# Designing a nanobody against a DUF2188 domain-containing protein

The target was a DUF2188 domain-containing protein from Candidatus Peregrinibacteria.

Target sequence: MWFKCTPQRFVSHRKHDDKWIVKLAGAQRAAAVTEKKVDAVDIGRDIARRNKEELVIKDMKGRIQQKDSYGHDPRNISG

Starting nanobody, numbered sequentially along the chain: DVQLQASGGGSVQAGGSLRLSCVASQNLPDNAVPGWYRQVPGSQRERVALIHRDFKKYAGSVEGRFTISRDNAKNSIYLQMNNLKPEDSAVYYCRAVDDNSYWGQGTQVTVSS

Folding the sequences together gives this model.
């Protein structure tokens, strides 16, 4: 029995311009760039909810502060 | 650089409506988050509304009265302001936050009681 990992959507700080980015793990481009963290979190949550992803929120030093799962029903994962 | 021009401000009585327009000089990137901001003298700029694709977010003080929209064909974002109140009086700015953000000129909105 195998199961697929829930895709991870990151909200992280971009140091060079002091912006916040919303990016799917492994993607080449951010889905959104915002000036304030709260806006990136709100946009990231909207995307993660729609796409059934895990939202991973990082602090300014890149440490994970919060994970919110909008993924599949656990019965579908464990099989 | 992308430059943004806000227009459509003016004077109205309380309860009135205005529609602000913001035209970008070039196509905005897909990851841009266009938005409207406002400022009264002596205060910090307040985010009024932002739009990312179909996602819209509003300041609590304007929710239900203001609507942000985007027309990609015209490189424009709009703010429809209904049921205006004196506390909505401010200079309004539009901005798209991306790798190279730029504050354009503002447009004055004055709401008299």
């Amino acid at each position: 029995m195998w199961f697929k990992c829930t895709p991870q959507r990151f909200v992280s700080h971009r140091k060079h311009d002091d912006k916040w980015i919303v990016k799917l793990a492994g993607a080449q481009r951010a889905a959104a760039v915002t000036e304030k963290k709260v806006d990136a979190v709100d946009i990231g949550r909207d995307i993660a909810r729609r796409n059934k992803e895990e939202l991973v929120i990082k602090d300014m030093k890149g440490r994970i502060q919060q994970k919110d799962s909008y993924g599949h029903d656990p019965r579908n994962i464990s099989g | 650089d992308v430059q943004l021009q806000a227009s459509g401000g003016g004077s109205v009585q309380a309860g009135g409506s205005l529609r602000l327009s913001c035209v970008a000089s070039q196509n905005l990137p897909d990851n841009a988050v266009p938005g409207w901001y406002r400022q009264v003298p002596g205060s910090q700029r307040e985010r009024v509304a932002l739009i990312h694709r179909d996602f819209k977010k509003y300041a609590g003080s304007v929710e239900g009265r203001f609507t942000i929209s985007r027309d990609n064909a015209k490189n424009s974002i709009y703010l429809q302001m209904n049921n205006l109140k004196p506390e909505d009086s401010a200079v309004y700015y539009c901005r798209a936050v991306d790798d190279n953000s730029y504050w354009g000129q503002g447009t004055q909105v004055t709401v008299s009681s």

All structures and binding outcomes here were predicted by computation, and none was measured in an experiment.

## CDR2 and CDR1 along the target's helix and strand

The first candidate put asparagine in place of Phe55, a CDR2 residue whose ring lay across Asp42, Ile43 and Asp46 of the target's helix. Predicted affinity fell sharply, and the nanobody could no longer be placed reliably. A small polar amide probably could not replace the ring's broad cover of the helix.

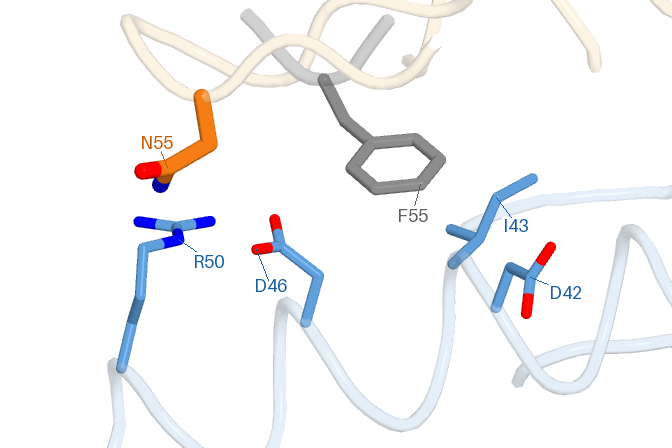
Asparagine in place of Phe55, with the old side chain gray, the new one orange, and target Asp42, Ile43, Asp46 and Arg50 blue. These views use one predicted model apiece and draw its polar contacts as dashes; the discussion ignores those that don't recur across predictions.

Nearby, binder Lys57 formed salt bridges with target Asp39 and Asp42. Arginine in its place scored below the starting design. It paired only with Asp42, and binder Val97 also left target Lys19. The charge was unchanged, so lysine's compact tip may have fitted better between the carboxylates.

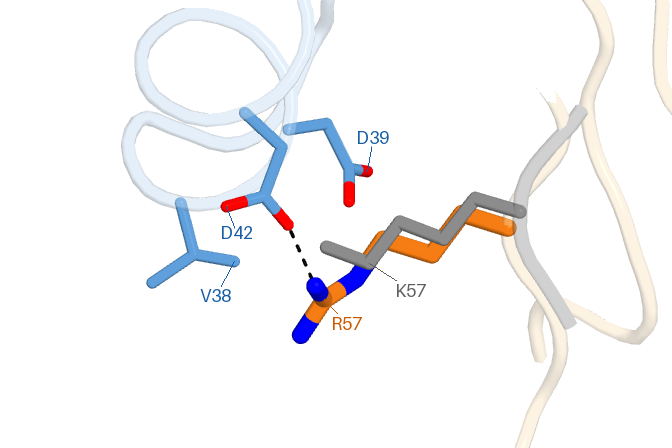
Arginine in place of Lys57, beside target Val38, Asp39 and Asp42.

Next came leucine in place of Arg53, which only grazed target Ala31. The edit was computed to be unfavorable. Leucine found no lasting partner, and so small a change in contacts did not explain the result.

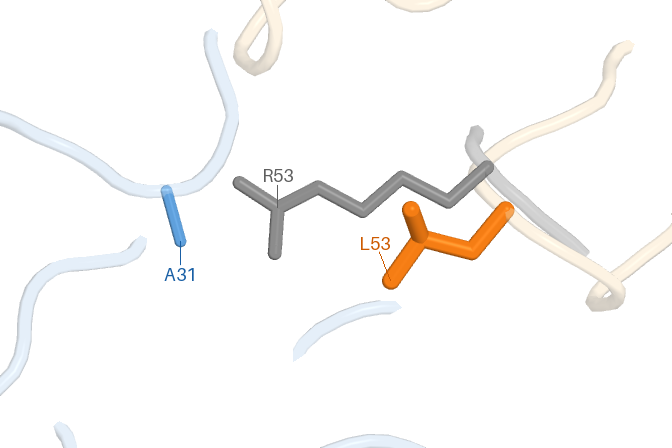
Leucine in place of Arg53, near target Ala31.

In CDR1, threonine went in place of the binder's Val33, which rested against target Thr34 and Ile43. Predicted affinity hardly moved, and valine stayed. Threonine kept the Thr34 contact and hydrogen-bonded to the backbone of the target's own Val33, a gain that perhaps offset the lost packing against Ile43.

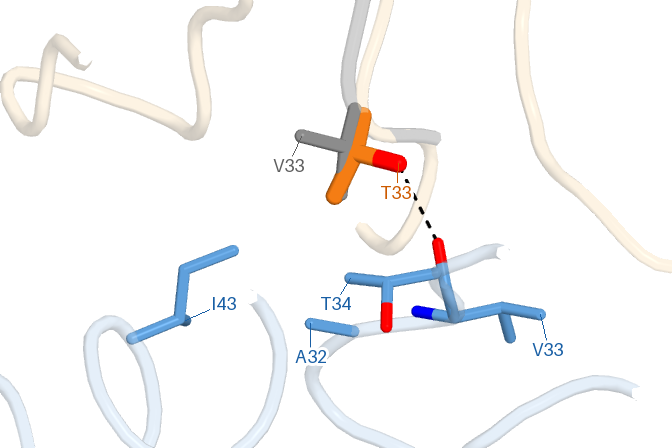
Threonine in place of binder Val33, with target Ala32, Val33, Thr34 and Ile43.

## CDR3 and the target's charged side chains

Aspartate was then tried in place of Ser101, which brushed target Lys19. It was predicted to be helpful, and this candidate became the best design so far. The new carboxylate formed a salt bridge with Lys19, the likely source of the gain, although binder Val97 lost touch with target Glu35.

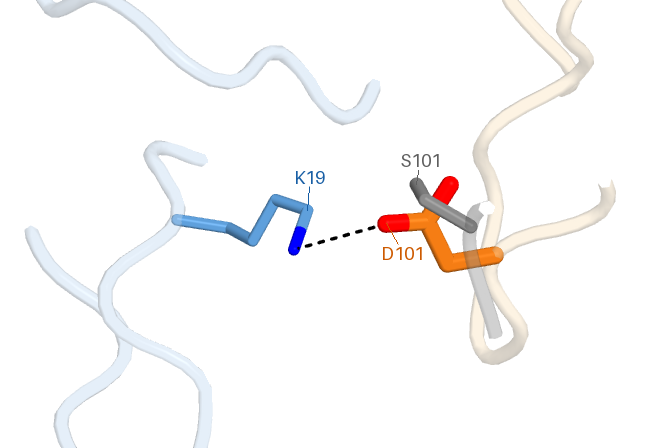
Aspartate in place of Ser101, beside target Lys19.

With Asp101 carried forward, aspartate went in place of Arg95, which paired with target Glu35 while lying near the like charge of Lys19. The candidate scored far below the best design so far and had no dependable binding orientation. Reversing the charge probably turned attraction to Glu35 into repulsion, outweighing any benefit near Lys19.

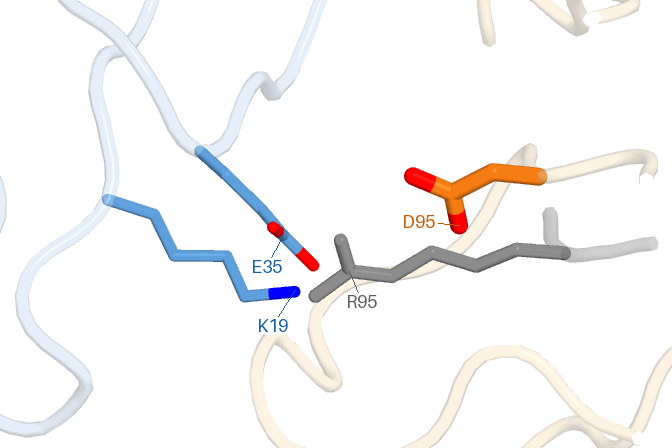
Aspartate in place of Arg95, with target Lys19 and Glu35.

One candidate combined glutamine in place of Leu50, tyrosine in place of Asp98 and arginine in place of Asp99. Leu50 had leaned on target Asp39 and Ile43, while target Arg14 had been held by the backbone of Asp98 and the carboxylate of Asp99. The set was computed to be strongly unfavorable, and no convincing complex emerged. Facing Arg14 with another arginine and making Leu50 polar were both plausible causes, but neither was isolated.

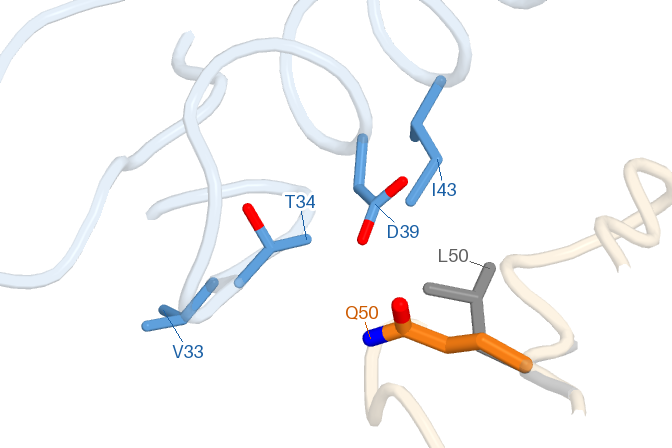
Glutamine in place of Leu50, overlaid on the earlier design's pose, with target Val33, Thr34, Asp39 and Ile43.

Another brought together arginine in place of Lys56, leucine in place of Val97 and serine in place of Asp98. Lys56 had no regular partner, Val97 lay against target Lys19 and Val33, and the Asp98 backbone bonded to target Arg14. Predicted affinity rose, and all three edits were kept. Arg56 stayed clear of the target, Leu97 additionally reached target Thr34, and Ser98 preserved the backbone bond, while Asp101 lost its salt bridge. Fuller packing or a less negative loop might have helped, but no single edit could take the credit.

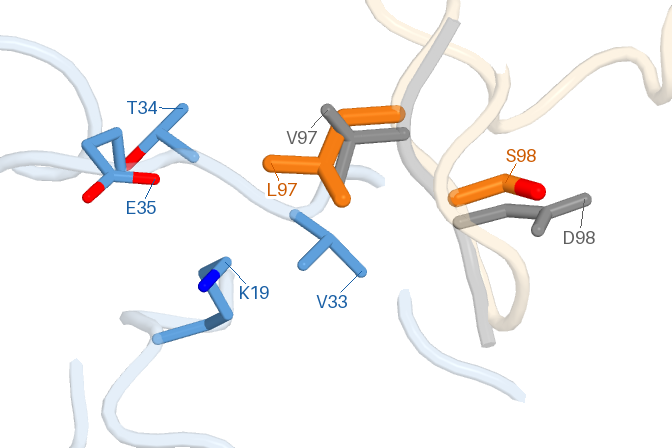
Leucine in place of Val97 and serine in place of Asp98, with target Lys19, Val33, Thr34 and Glu35.

On that background, tryptophan went in place of Asp99, still paired with target Arg14. The edit was predicted to be harmful. The indole merely skimmed Arg14, apparently too little to repay the lost salt bridge.

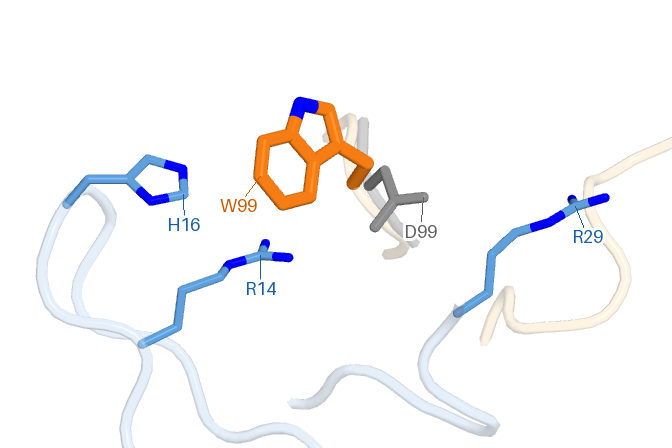
Tryptophan in place of Asp99, near target Arg14, His16 and Arg29.

## The rim and center of the interface

Back in CDR2, Asp54 made glancing contact with Arg50 on the target's helix. Serine in its place was predicted to be harmless but no better, and was not kept. Its hydroxyl hydrogen-bonded to Arg50, suggesting that either small polar side chain suited this edge.

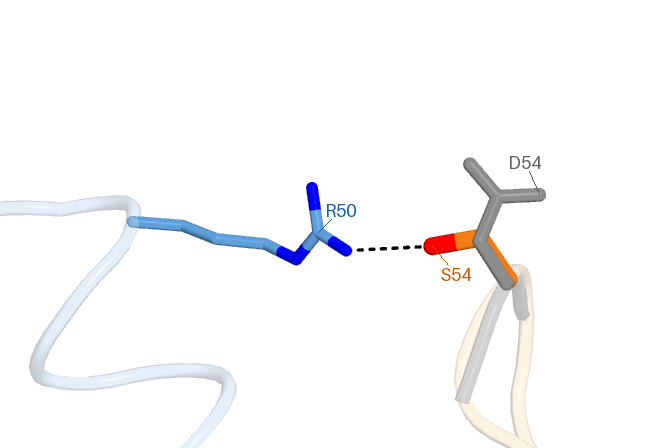
Serine in place of Asp54, beside target Arg50.

The next candidate had leucine in place of Asn31, phenylalanine in place of His52 and threonine in place of Phe55. Asn31 and His52 had hydrogen-bonded to the target backbone at Ala30 and Ala31, respectively, and Phe55 had covered the helix. Predicted affinity fell steeply. Leu31 still touched target Ala31, and Phe52 target Ala32 and Ile43, but neither side chain could make those hydrogen bonds, and Thr55 fell short of target Asp46. Binder Lys57 and Ser98 also released target Asp39 and Arg14, although binder Asp54 gained a salt bridge to Arg50. The losses probably added up, in unknown proportions.

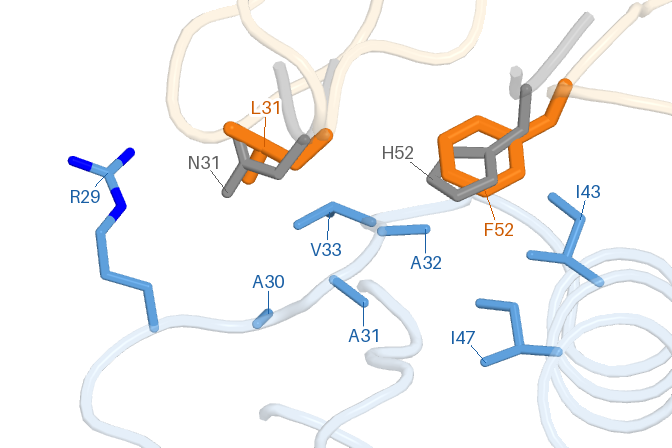
Phenylalanine in place of His52 and leucine in place of Asn31, with target Arg29 through Val33, Ile43 and Ile47.

Valine was then restored in place of Leu97, which sat against target Lys19, Val33 and Thr34. This candidate scored level with the best design so far, so leucine remained. Valine reached the same residues, while binder Asn31 gained a backbone bond to target Val33 and Ser98 lost its bond to Arg14. Leucine's extra carbon therefore seemed unlikely to explain the earlier gain from three edits.

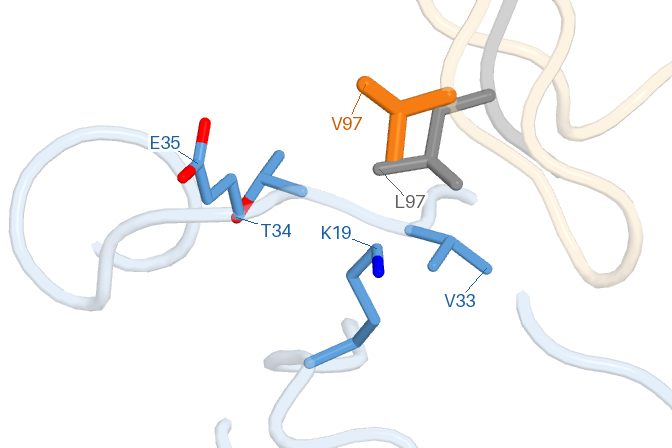
Valine in place of Leu97, with target Lys19, Val33, Thr34 and Glu35.

In CDR1, leucine went in place of Pro34, which had no persistent contact with the target. The edit was computed to be favorable and was carried forward. Leucine did not engage the target either, and binder Ser98 and Asp99 both let go of target Arg14, so the contacts did not account for the gain. Removing proline's backbone constraint may have let the loop settle differently.

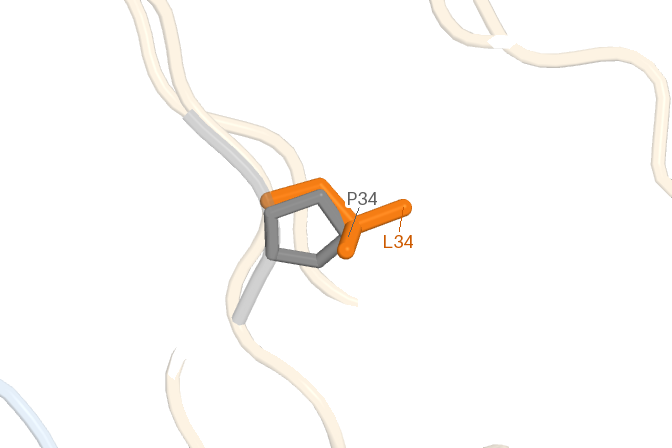
Leucine in place of Pro34, with no target residue near enough to be drawn.

## Contacts around target Glu35, Ile43 and Ala31

Phenylalanine was tried in place of Arg95, which still paired with target Glu35 beside Lys19. Predicted affinity fell. The ring found no stable contact, and binder Leu97 came away from target Lys19 and Val33. Binder Tyr37 picked up a hydrogen bond to Glu35 and Asp101 rejoined Lys19, but these apparently did not make up for the lost ion pair and packing.

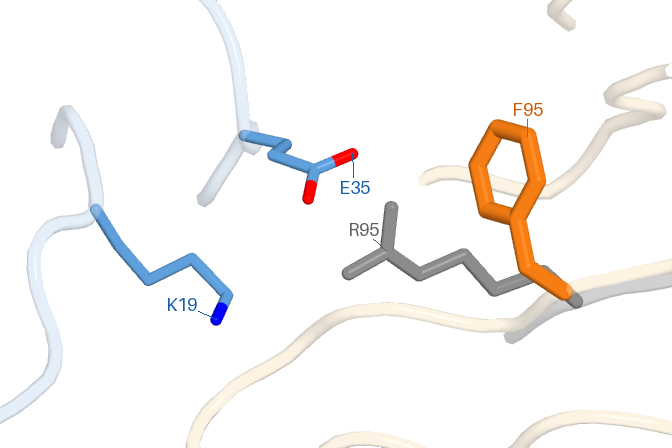
Phenylalanine in place of Arg95, with target Lys19 and Glu35.

A further candidate had phenylalanine in place of Leu50, lysine in place of Phe55 and tyrosine in place of Arg95. On the target, Leu50 had touched Asp39, Phe55 had spanned Asp42, Ile43 and Asp46, and Arg95 had paired with Glu35. The combination was predicted to be very harmful and left the nanobody's placement uncertain. That fitted the earlier single edits of Phe55 and Arg95, though the effect at position 50 could not be separated.

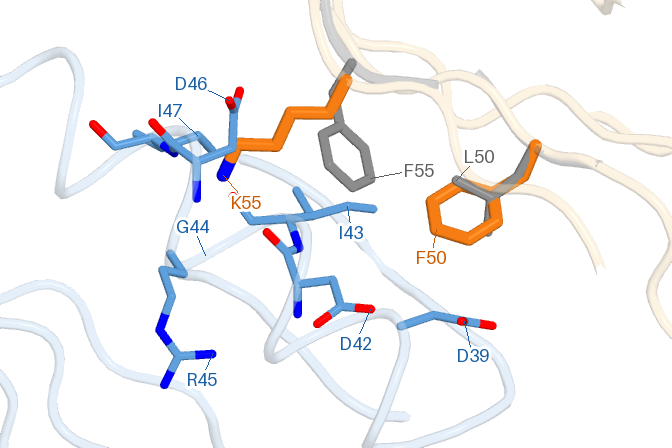
Lysine in place of Phe55 and phenylalanine in place of Leu50, overlaid on the earlier design's pose, with target Asp39 and Asp42 through Ile47.

Binder Asn31 bonded to the backbone of target Ala30 and rested on Ala31. With lysine in its place, the candidate scored below the best design so far. Lysine only brushed target Arg29 through Ala32, so the short amide probably matched this stretch of backbone better than a long, flexible, charged chain.

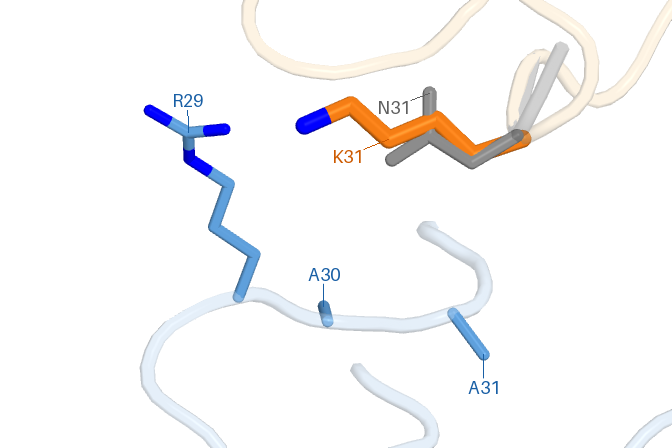
Lysine in place of Asn31, near target Arg29, Ala30 and Ala31.

## The whole interface

The best design overall carried Leu34, Arg56, Leu97, Ser98 and Asp101, and its predicted affinity stood far above that of the start, with a confidently modelled interface.

Final sequence: DVQLQASGGGSVQAGGSLRLSCVASQNLPDNAVLGWYRQVPGSQRERVALIHRDFRKYAGSVEGRFTISRDNAKNSIYLQMNNLKPEDSAVYYCRALSDNDYWGQGTQVTVSS

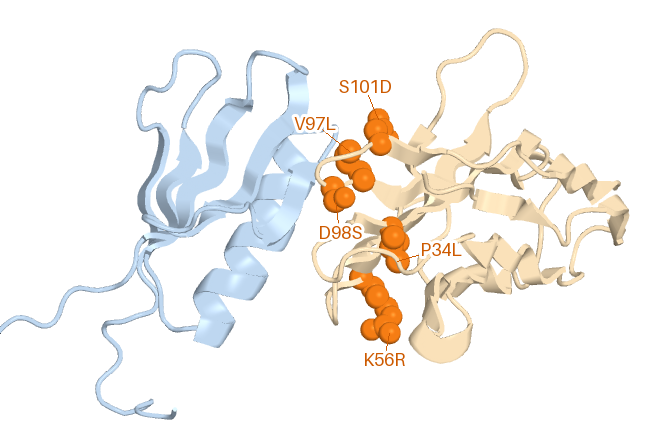
The final complex, with the target pale blue, the binder pale orange and the side chains that differ from the start as orange spheres.

On the target's helix, the predictions favored nonpolar packing flanked by positive charge: an aromatic ring at binder position 55 over Ile43, and lysine rather than arginine at 57 to reach both Asp39 and Asp42. Binder Arg47 and Leu50 also met Asp39, and binder position 33 accepted valine or threonine. The target backbone at Ala30 and Ala31 took hydrogen bonds from binder Asn31 and His52, though only Asn31 was tested alone.

In CDR3, the predictions favored arginine at 95 for target Glu35, valine or leucine at 97 against the strands, and aspartate over tryptophan at 99, which ended up paired with target Arg29. Binder Asp101 helped when introduced but finished near the like charge of Glu35, so its salt bridge to Lys19 looked dispensable. Away from the contacts, leucine was preferred to proline at 34. The edits to avoid were those that put a polar side chain at 55, removed the positive charge at 95 or 53, or gave up the side-chain hydrogen bonds to the target's backbone.